Side-chain substitutions in a minibinder against an Azospirillum HEPN domain protein

A binder at this site on the HEPN domain-containing protein from Azospirillum faces a mixed chemical problem. The target offers helices in which small and nonpolar side chains lie among charged ones, alongside loops rich in acidic residues, and covering any of these polar groups means displacing the water around them. The starting design is a 63-residue minibinder that meets the site with two helices and the loop between them. All structures and changes in binding described here come from computation, and none has been measured.

Target sequence: MKGCGSMGLRVGPEAWLATASVDLRAGRACLSVPDPIVTAATYHCQQAAEKLVKAALVWLEIDVPRSHDIDSLVMRIPRDLPIRERLSPLGRFTAFATLYRYPGEAGDVSDEPTMEEVLGWLDEIETTLHSVSLIISAGTGPQS

Starting binder, the initial parent sequence: SDEALVQFGIKTLVSSKKKYGKSKTPRSRYIYDQLQNHGEFLLRRYAPDEEEAERLIAEAKAQ

Backbone model:
């Protein structure tokens, strides 16, 4: 067998959690500058959310599809596992996946979340990251 | 809990439908349409049955 990681460190759920944590730090940095970059912070919320769900899929040994629809990814988690309920609200962040692909037009900022909303989202996603980390740490037992 | 996710789905659907109505650009309409889809997804997955899910969706959209 000659797959990636046959002789090196295996990419596991902790690696996905670590990259999600990097996105959370990046999102907070975008809001900490004198002229906050709310759109960039929002994008990092989407990235962190997707990576949390991918971490759960990897932990469960479920193939990670090429889909970027977070609801679709969450659906791959068995319904009876508590981690699925924990991750389900994150599906809403798919709405922001295309922000960096299309420039904002016409100077209309009515579609931008407020800084307060994005700070709350970063806090929520960080709390979810800690919950997922605890579930994964405990999930090697018979209950998970 | 299922109840908490149903309530979150309702709030998301009501809020995003209202913001969709205020939206002036294709990007904002896409965002709030996607958030409505997510609210409906939660209701269809976590309401007690399909009939209740569709009733809650219809009620949220009627607001």
């Amino acid at each position: 067998m000659k797959g990636c990681g046959s002789m090196g460190l295996r990419v596991g759920p902790e690696a996905w959690l670590a990259t999600a944590s990097v996105d959370l730090r990046a999102g907070r940095a975008c809001l900490s500058v004198p002229d906050p970059i709310v759109t960039a912070a929002t994008y990092h919320c989407q990235q962190a959310a997707e990576k949390l769900v991918k971490a759960a899929l990897v932990w469960l040994e479920i193939d990670v599809p090429r889909s970027h629809d977070i609801d679709s990814l969450v659906m791959r988690i068995p319904r009876d596992l508590p981690i699925r309920e924990r991750l389900s609200p994150l599906g809403r962040f798919t709405a922001f996946a295309t922000l960096y692909r299309y420039p904002g037009e016409a100077g209309d900022v009515s579609d931008e979340p407020t800084m307060e909303e994005v700070l709350g989202w970063l806090d929520e996603i960080e709390t979810t990251l800690h919950s997922v980390s605890l579930i994964i740490s405990a999930g090697t037992g018979p209950q998970s | 809990s299922d109840e908490a996710l149903v309530q979150f789905g309702i709030k998301t659907l009501v809020s995003s439908k209202k913001k969709y109505g205020k939206s002036k650009t294709p990007r904002s309409r896409y965002i709030y349409d996607q958030l409505q889809n997510h609210g409906e997804f939660l209701l269809r997955r976590y309401a007690p049955d399909e009939e209740e899910a569709e009733r809650l969706i219809a009620e949220a959209k009627a607001q």

S28G is predicted to strengthen binding and becomes the parent sequence. Ser28, early in the binder's second helix, rests against target Asp111, which glycine hardly reaches. Binder loop residues Ser23 and Thr25 now hydrogen-bond to that aspartate, and Pro26 meets target Tyr102. Removing the side chain may give the loop's hydroxyls room to approach the carboxylate.

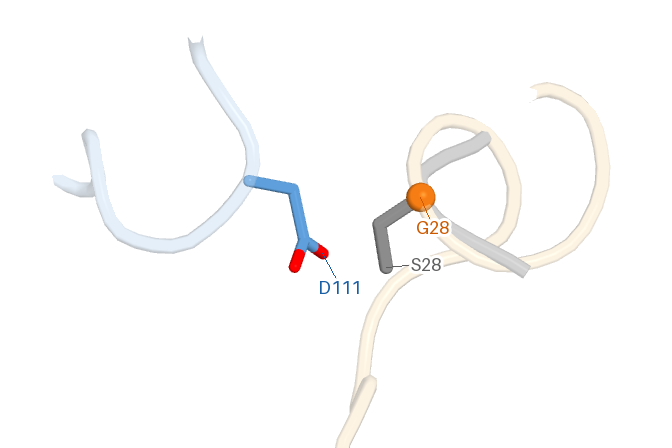
S28G beside target Asp111, with the old side chain in gray, the new residue in orange and the target in blue. Only one of the repeated predictions is pictured each time, with dashes for its possible hydrogen bonds; the text goes by what most predictions agree on, which may be fewer bonds.

R27Q is predicted to weaken binding, so the binder keeps Arg27. The arginine lies against target Tyr102 and forms a salt bridge with target Glu112, whereas glutamine touches target Glu105 instead. Losing a positive charge in this acidic region is a likely cost.

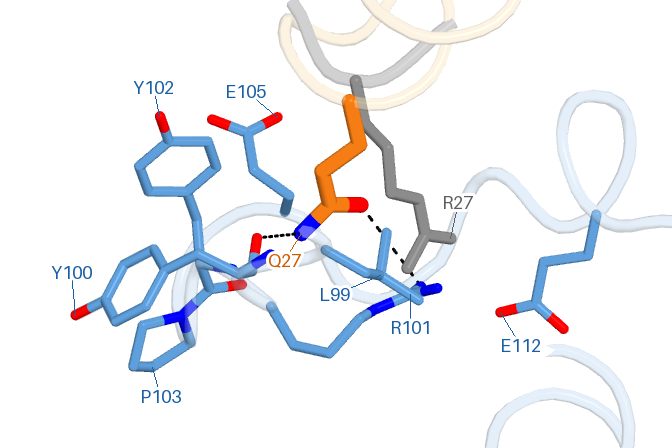
R27Q with target Tyr102, Glu105 and Glu112.

The L5F mutant is far less likely to bind, by the model, and is dropped. Leu5, in the binder's first helix, fits against target Glu85, Ser88 and Pro89. With phenylalanine no reliable complex emerges, possibly because the rigid ring fits this spot poorly.

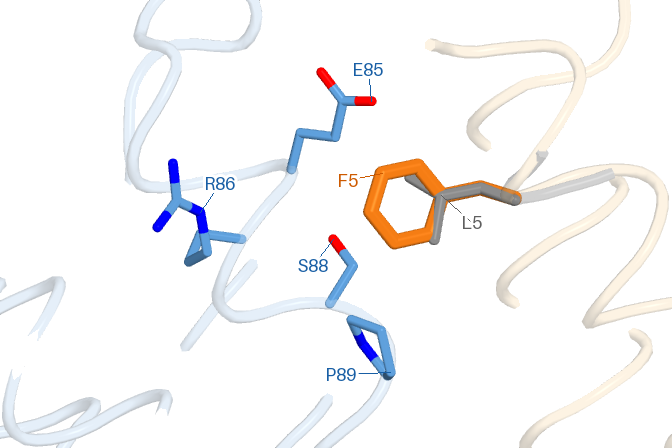
L5F, laid onto the earlier design's pose, with target Glu85, Ser88 and Pro89.

Y46I is predicted to diminish binding sharply and is not kept. Tyr46, in the binder's second helix, both covers target Ser88 and hydrogen-bonds to it. Isoleucine is shorter and has no polar group to offer, which may be why the mutant cannot be placed with confidence.

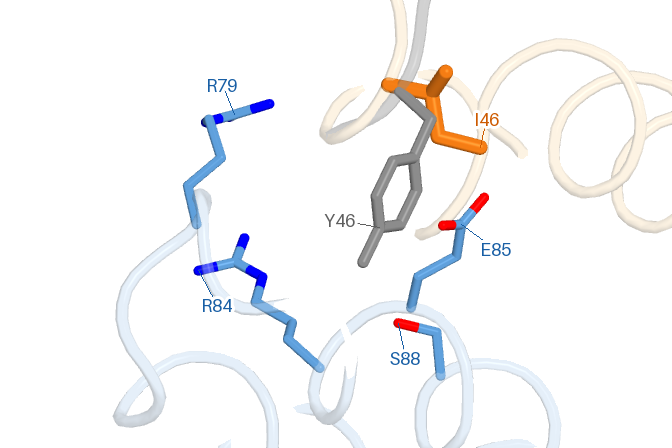
Y46I near target Arg84, Glu85 and Ser88.

F8E/H38Y/Y46Q is predicted to weaken binding greatly, and the parent sequence stands. Binder Phe8 normally lies on target Pro89 and Arg92, while binder His38 hydrogen-bonds to the target's Asp71 and Arg92 backbone. The tyrosine facing target Ser88 is replaced too. No dependable binding arrangement results, and the blame cannot be divided among the substitutions.

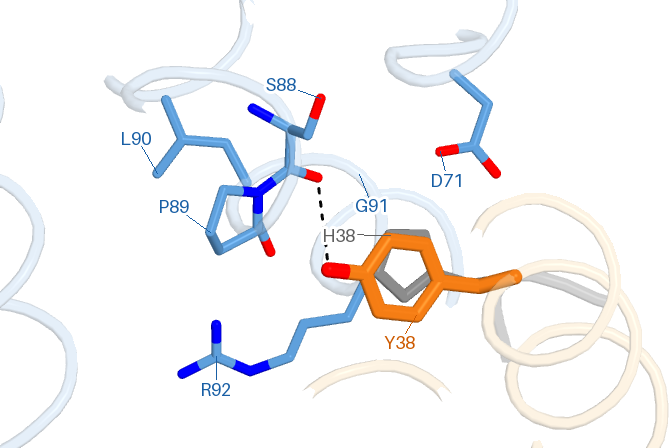
H38Y among target Asp71, Pro89, Gly91 and Arg92.

With L42F, the design is much less likely to bind, by the model, so leucine stays. Binder Leu42 sits against target Ser88, one helical turn from binder Tyr46. A larger ring might crowd this spot, although the mutant's position is too uncertain to show it.

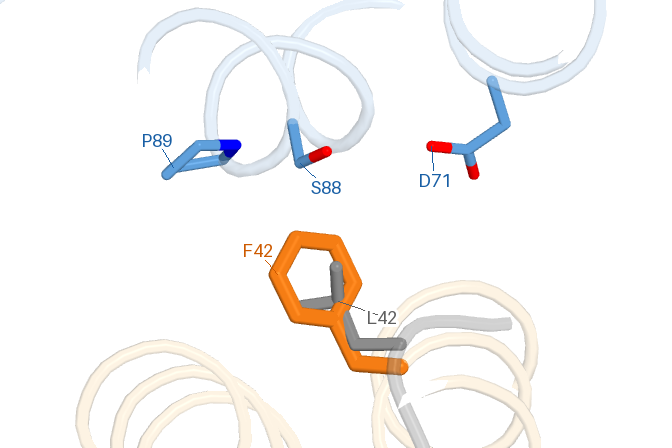
L42F with target Asp71, Ser88 and Pro89.

R45N is predicted to boost binding and is carried forward. Arg45, in the binder's second helix, touches target Met75 but brings its positive charge close to target Arg84. Asparagine gives up the methionine contact and hydrogen-bonds to that arginine, plausibly turning a repulsion into an attraction.

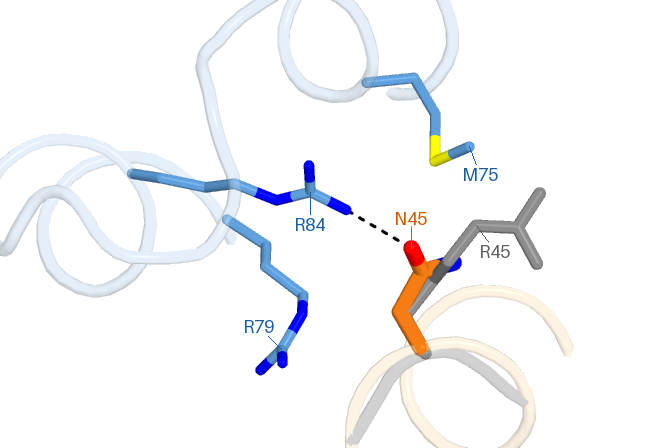
R45N with target Met75, Arg79 and Arg84.

S23E/R27L/Y46F is predicted to diminish binding greatly and is discarded. Binder residue 23 shifts from target Asp111 to Val109 and Ser110. Binder Leu27 finds nonpolar contacts but lacks the salt bridge to target Glu112, and binder Phe46 touches target Ser88 without a hydrogen bond. Any of these polar losses could contribute.

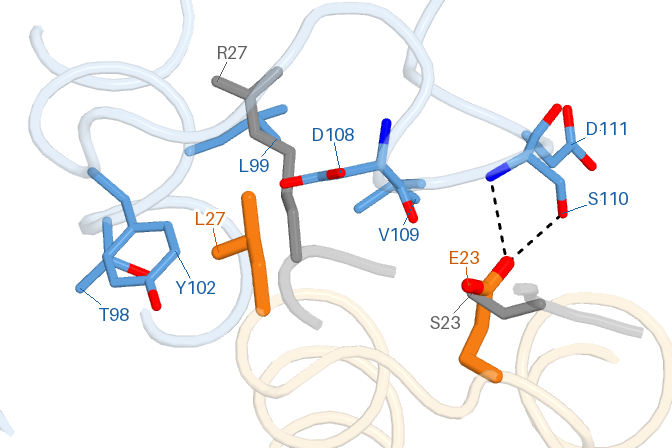
R27L and S23E with target Leu99, Tyr102, Val109, Ser110 and Asp111.

L5E/S23N/Y30Q leaves predicted binding about the same and is not adopted. Binder Glu5 hydrogen-bonds to target Ser88 but sits near the like charge of target Glu85. Binder Asn23 bonds to the target's Ser110 backbone in place of Asp111, and binder Gln30 extends its contact from target Tyr102 to include Ala95 and Leu99. Gains and losses may cancel.

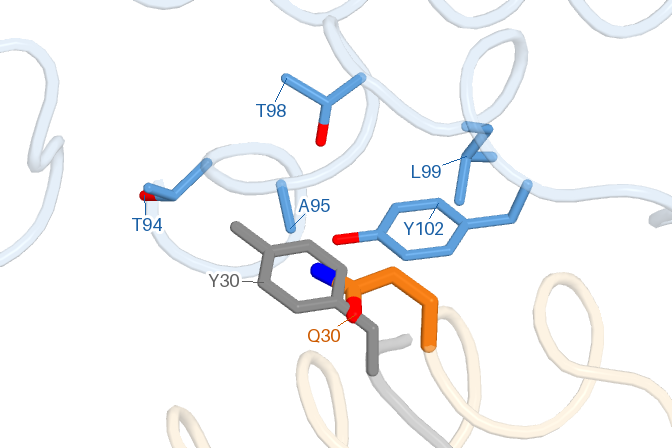
Y30Q with target Ala95, Leu99 and Tyr102.

The Y46W mutant is about as likely to bind as the parent sequence, by the model, and tyrosine is retained. Tryptophan preserves the hydrogen bond to target Ser88 and spreads onto target Arg84 and Glu85, while binder Arg27 loses its hold on target Tyr102. A large ring with a hydrogen-bond donor appears sufficient here.

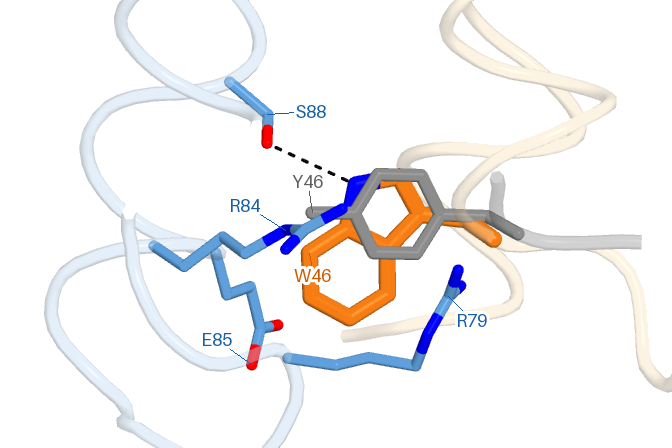
Y46W with target Arg84, Glu85 and Ser88.

Y46H is predicted to weaken binding and is set aside. Histidine is aromatic and polar, but it only grazes target Ser88 and loses the hydrogen bond. Compared with tyrosine and tryptophan, it probably lacks the reach.

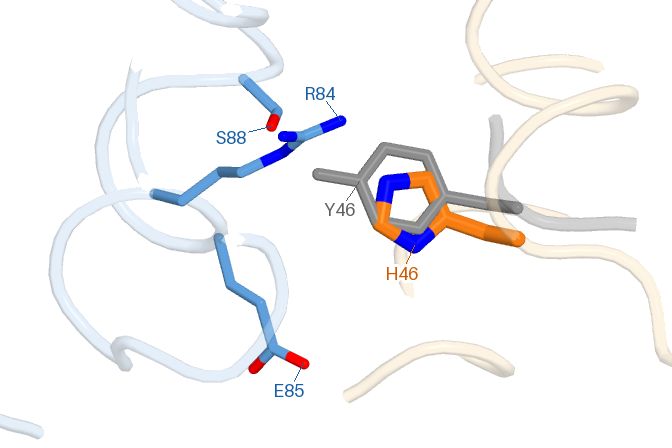
Y46H with target Arg84, Glu85 and Ser88.

D2R/L5Y/G28D is predicted to diminish binding, leaving the parent sequence in place. Binder Arg2 removes a repulsion with target Glu85 but scarcely contacts it, and binder Tyr5 hydrogen-bonds to that glutamate's backbone. Binder Asp28 bonds to target Val109 and Ser110, yet lies near the negative charge of target Asp108, and the binder loop's bonds to target Asp111 disappear. That disruption is a plausible cause, though it is not isolated.

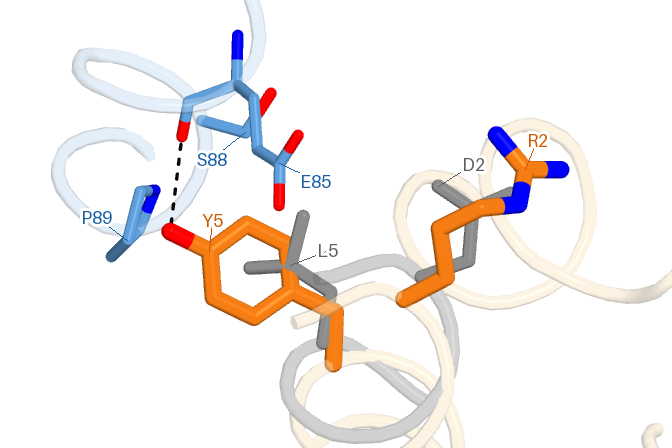
L5Y and D2R with target Glu85, Ser88 and Pro89.

F8Y makes little difference to predicted binding, so the binder keeps Phe8. Its packing against target Pro89 and Arg92 gives way to a hydrogen bond between tyrosine and the same arginine, apparently an even trade.

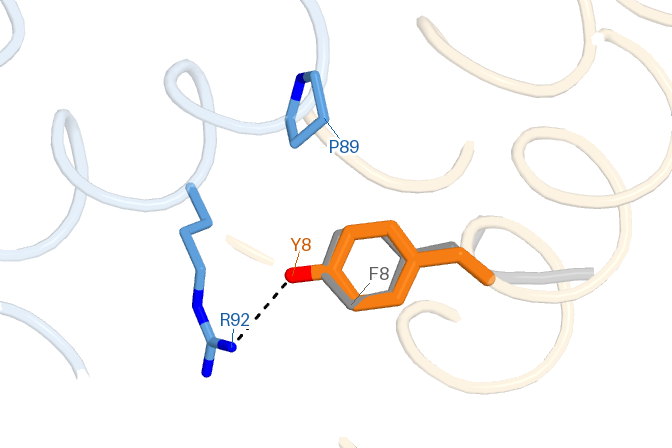
F8Y with target Pro89 and Arg92.

The L5Q/S23Q/Y46H mutant is far less likely to bind, by the model, and is dropped. Binder Gln5 and His46 make only glancing contact around target Ser88, while binder Gln23 bonds to target Ser110 instead of Asp111. Binder Ile31 also leaves target Phe96. Y46H alone costs less, so the other substitutions probably add to the loss.

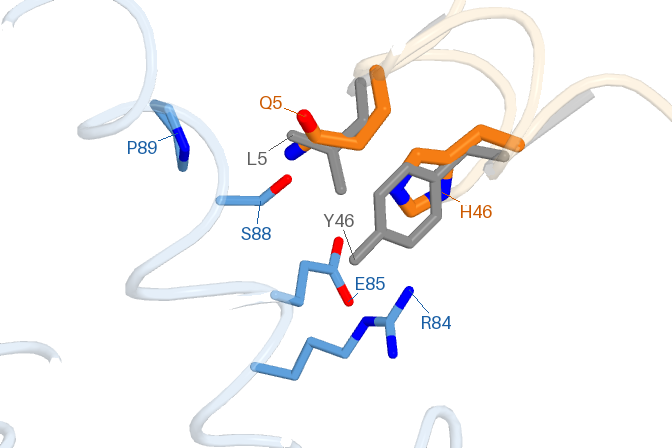
Y46H and L5Q with target Glu85, Ser88 and Pro89.

L5N/H38R/F41Q is predicted to weaken binding severely and is not kept. In the parent sequence, Leu5 covers target Glu85 and Pro89, His38 bonds to target Asp71, and Phe41 lies against target Asp71 and Met75. Replacing nonpolar side chains with amides and a compact ring with a long cation may undo this fit, but there is no trustworthy structure to inspect.

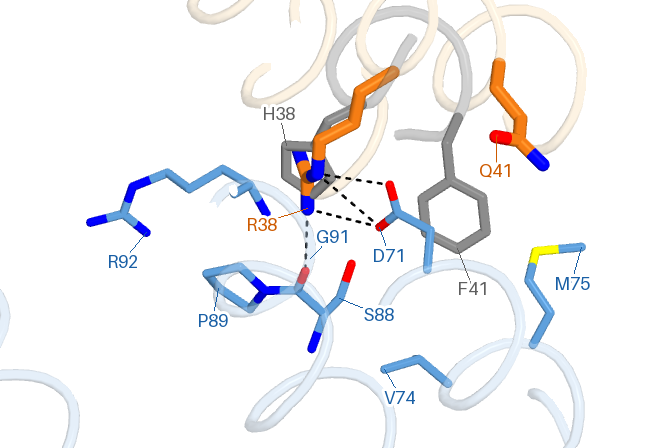
H38R and F41Q with target Asp71, Val74, Met75 and Arg92.

K19R is predicted to strengthen binding and joins the parent sequence. Lys19, in the binder's first helix, has no consistent partner at this stage. Arginine forms a salt bridge with target Glu117 and a hydrogen bond to the backbone of target Glu112, probably because its broad guanidinium group can serve both. Nearby, binder Tyr20 takes over from binder Tyr32 in contacting target Asp111.

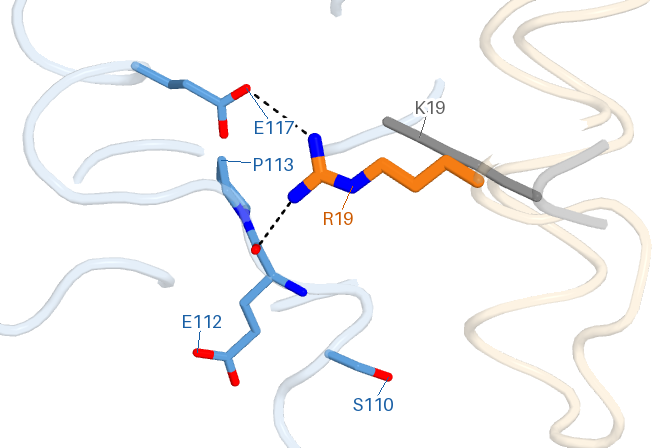
K19R with target Glu112, Pro113 and Glu117.

Q34L makes the design less likely to bind, by the model, so glutamine stays. Gln34, in the binder's second helix, rests on target Ala95. Leucine keeps that contact and adds target Thr94, while binder Tyr30 loses touch with the alanine. These small shifts do not clearly explain the result.

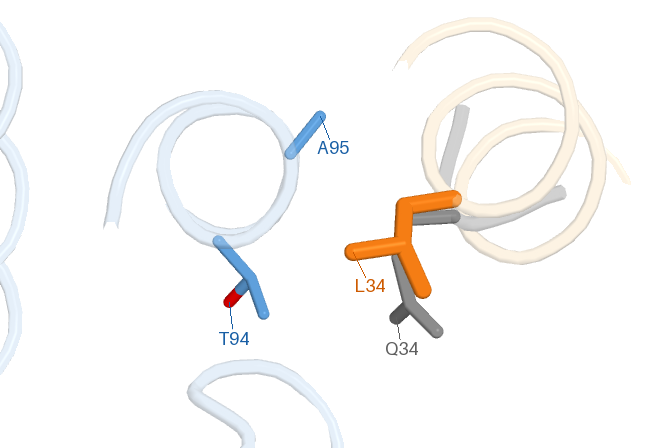
Q34L with target Thr94 and Ala95.

D2K/Y30N/N37R is predicted to boost binding, and all three substitutions are kept. Binder Asp2 sits near the like charge of target Glu85, whereas lysine forms a salt bridge with it. Binder Asn30 largely withdraws from target Ala95 and Thr98, and binder residue 37 still only brushes target Asp71. Binder Arg27 also leaves target Tyr102 and bonds to target Thr42. The charge reversal is an appealing explanation, but no mutant tests it alone.

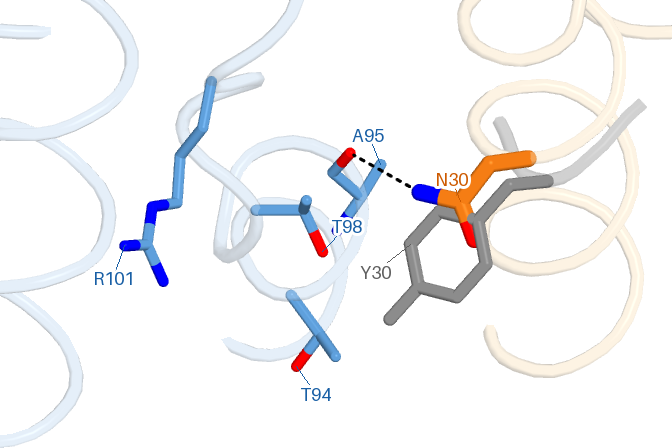
Y30N with target Thr94, Ala95, Thr98 and Arg101.

The best design overall carries D2K/K19R/S28G/Y30N/N37R/R45N. It is far more likely to bind than the starting design, by the model, and its interface is predicted with confidence.

Final binder sequence: SKEALVQFGIKTLVSSKKRYGKSKTPRGRNIYDQLQRHGEFLLRNYAPDEEEAERLIAEAKAQ

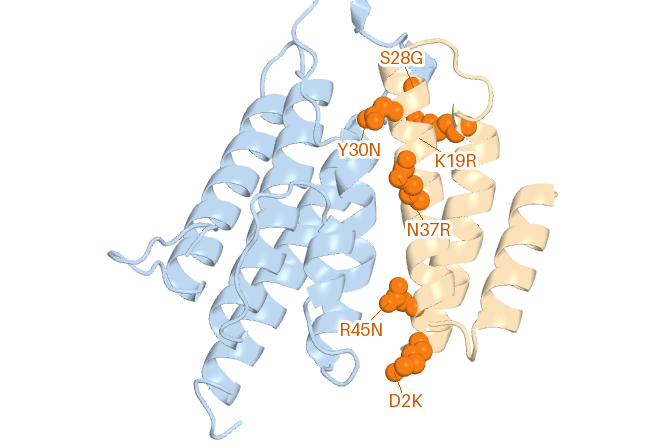
The whole final complex, with the target in pale blue, the binder in pale orange and the side chains that differ from the start as orange spheres.

Against this target, the predictions favor a closely fitted core on the helical surface. Binder Leu5 and Leu42 lie around target Ser88, where phenylalanine at either position is strongly disfavored. Binder position 46 does best with a large aromatic that can hydrogen-bond to that serine, either tyrosine or tryptophan. Position 8 accepts phenylalanine or tyrosine, and position 34 prefers glutamine to leucine. Binder His38 and Phe41 carry the contacts around target Asp71 and seem worth preserving, although they are only changed in combination.

Around that core, the predictions favor complementary charge: binder arginines at 19 and 27 for target Glu117 and Glu112, a neutral hydrogen-bond acceptor at 45 for target Arg84 and, less certainly, lysine at 2 for target Glu85. They also favor glycine at binder position 28, with the neighboring Ser23 and Thr25 bonded to target Asp111. The changes to avoid are those that enlarge the core leucines, shorten the side chain at 46, remove the charge at 27 or bring like charges together across the interface.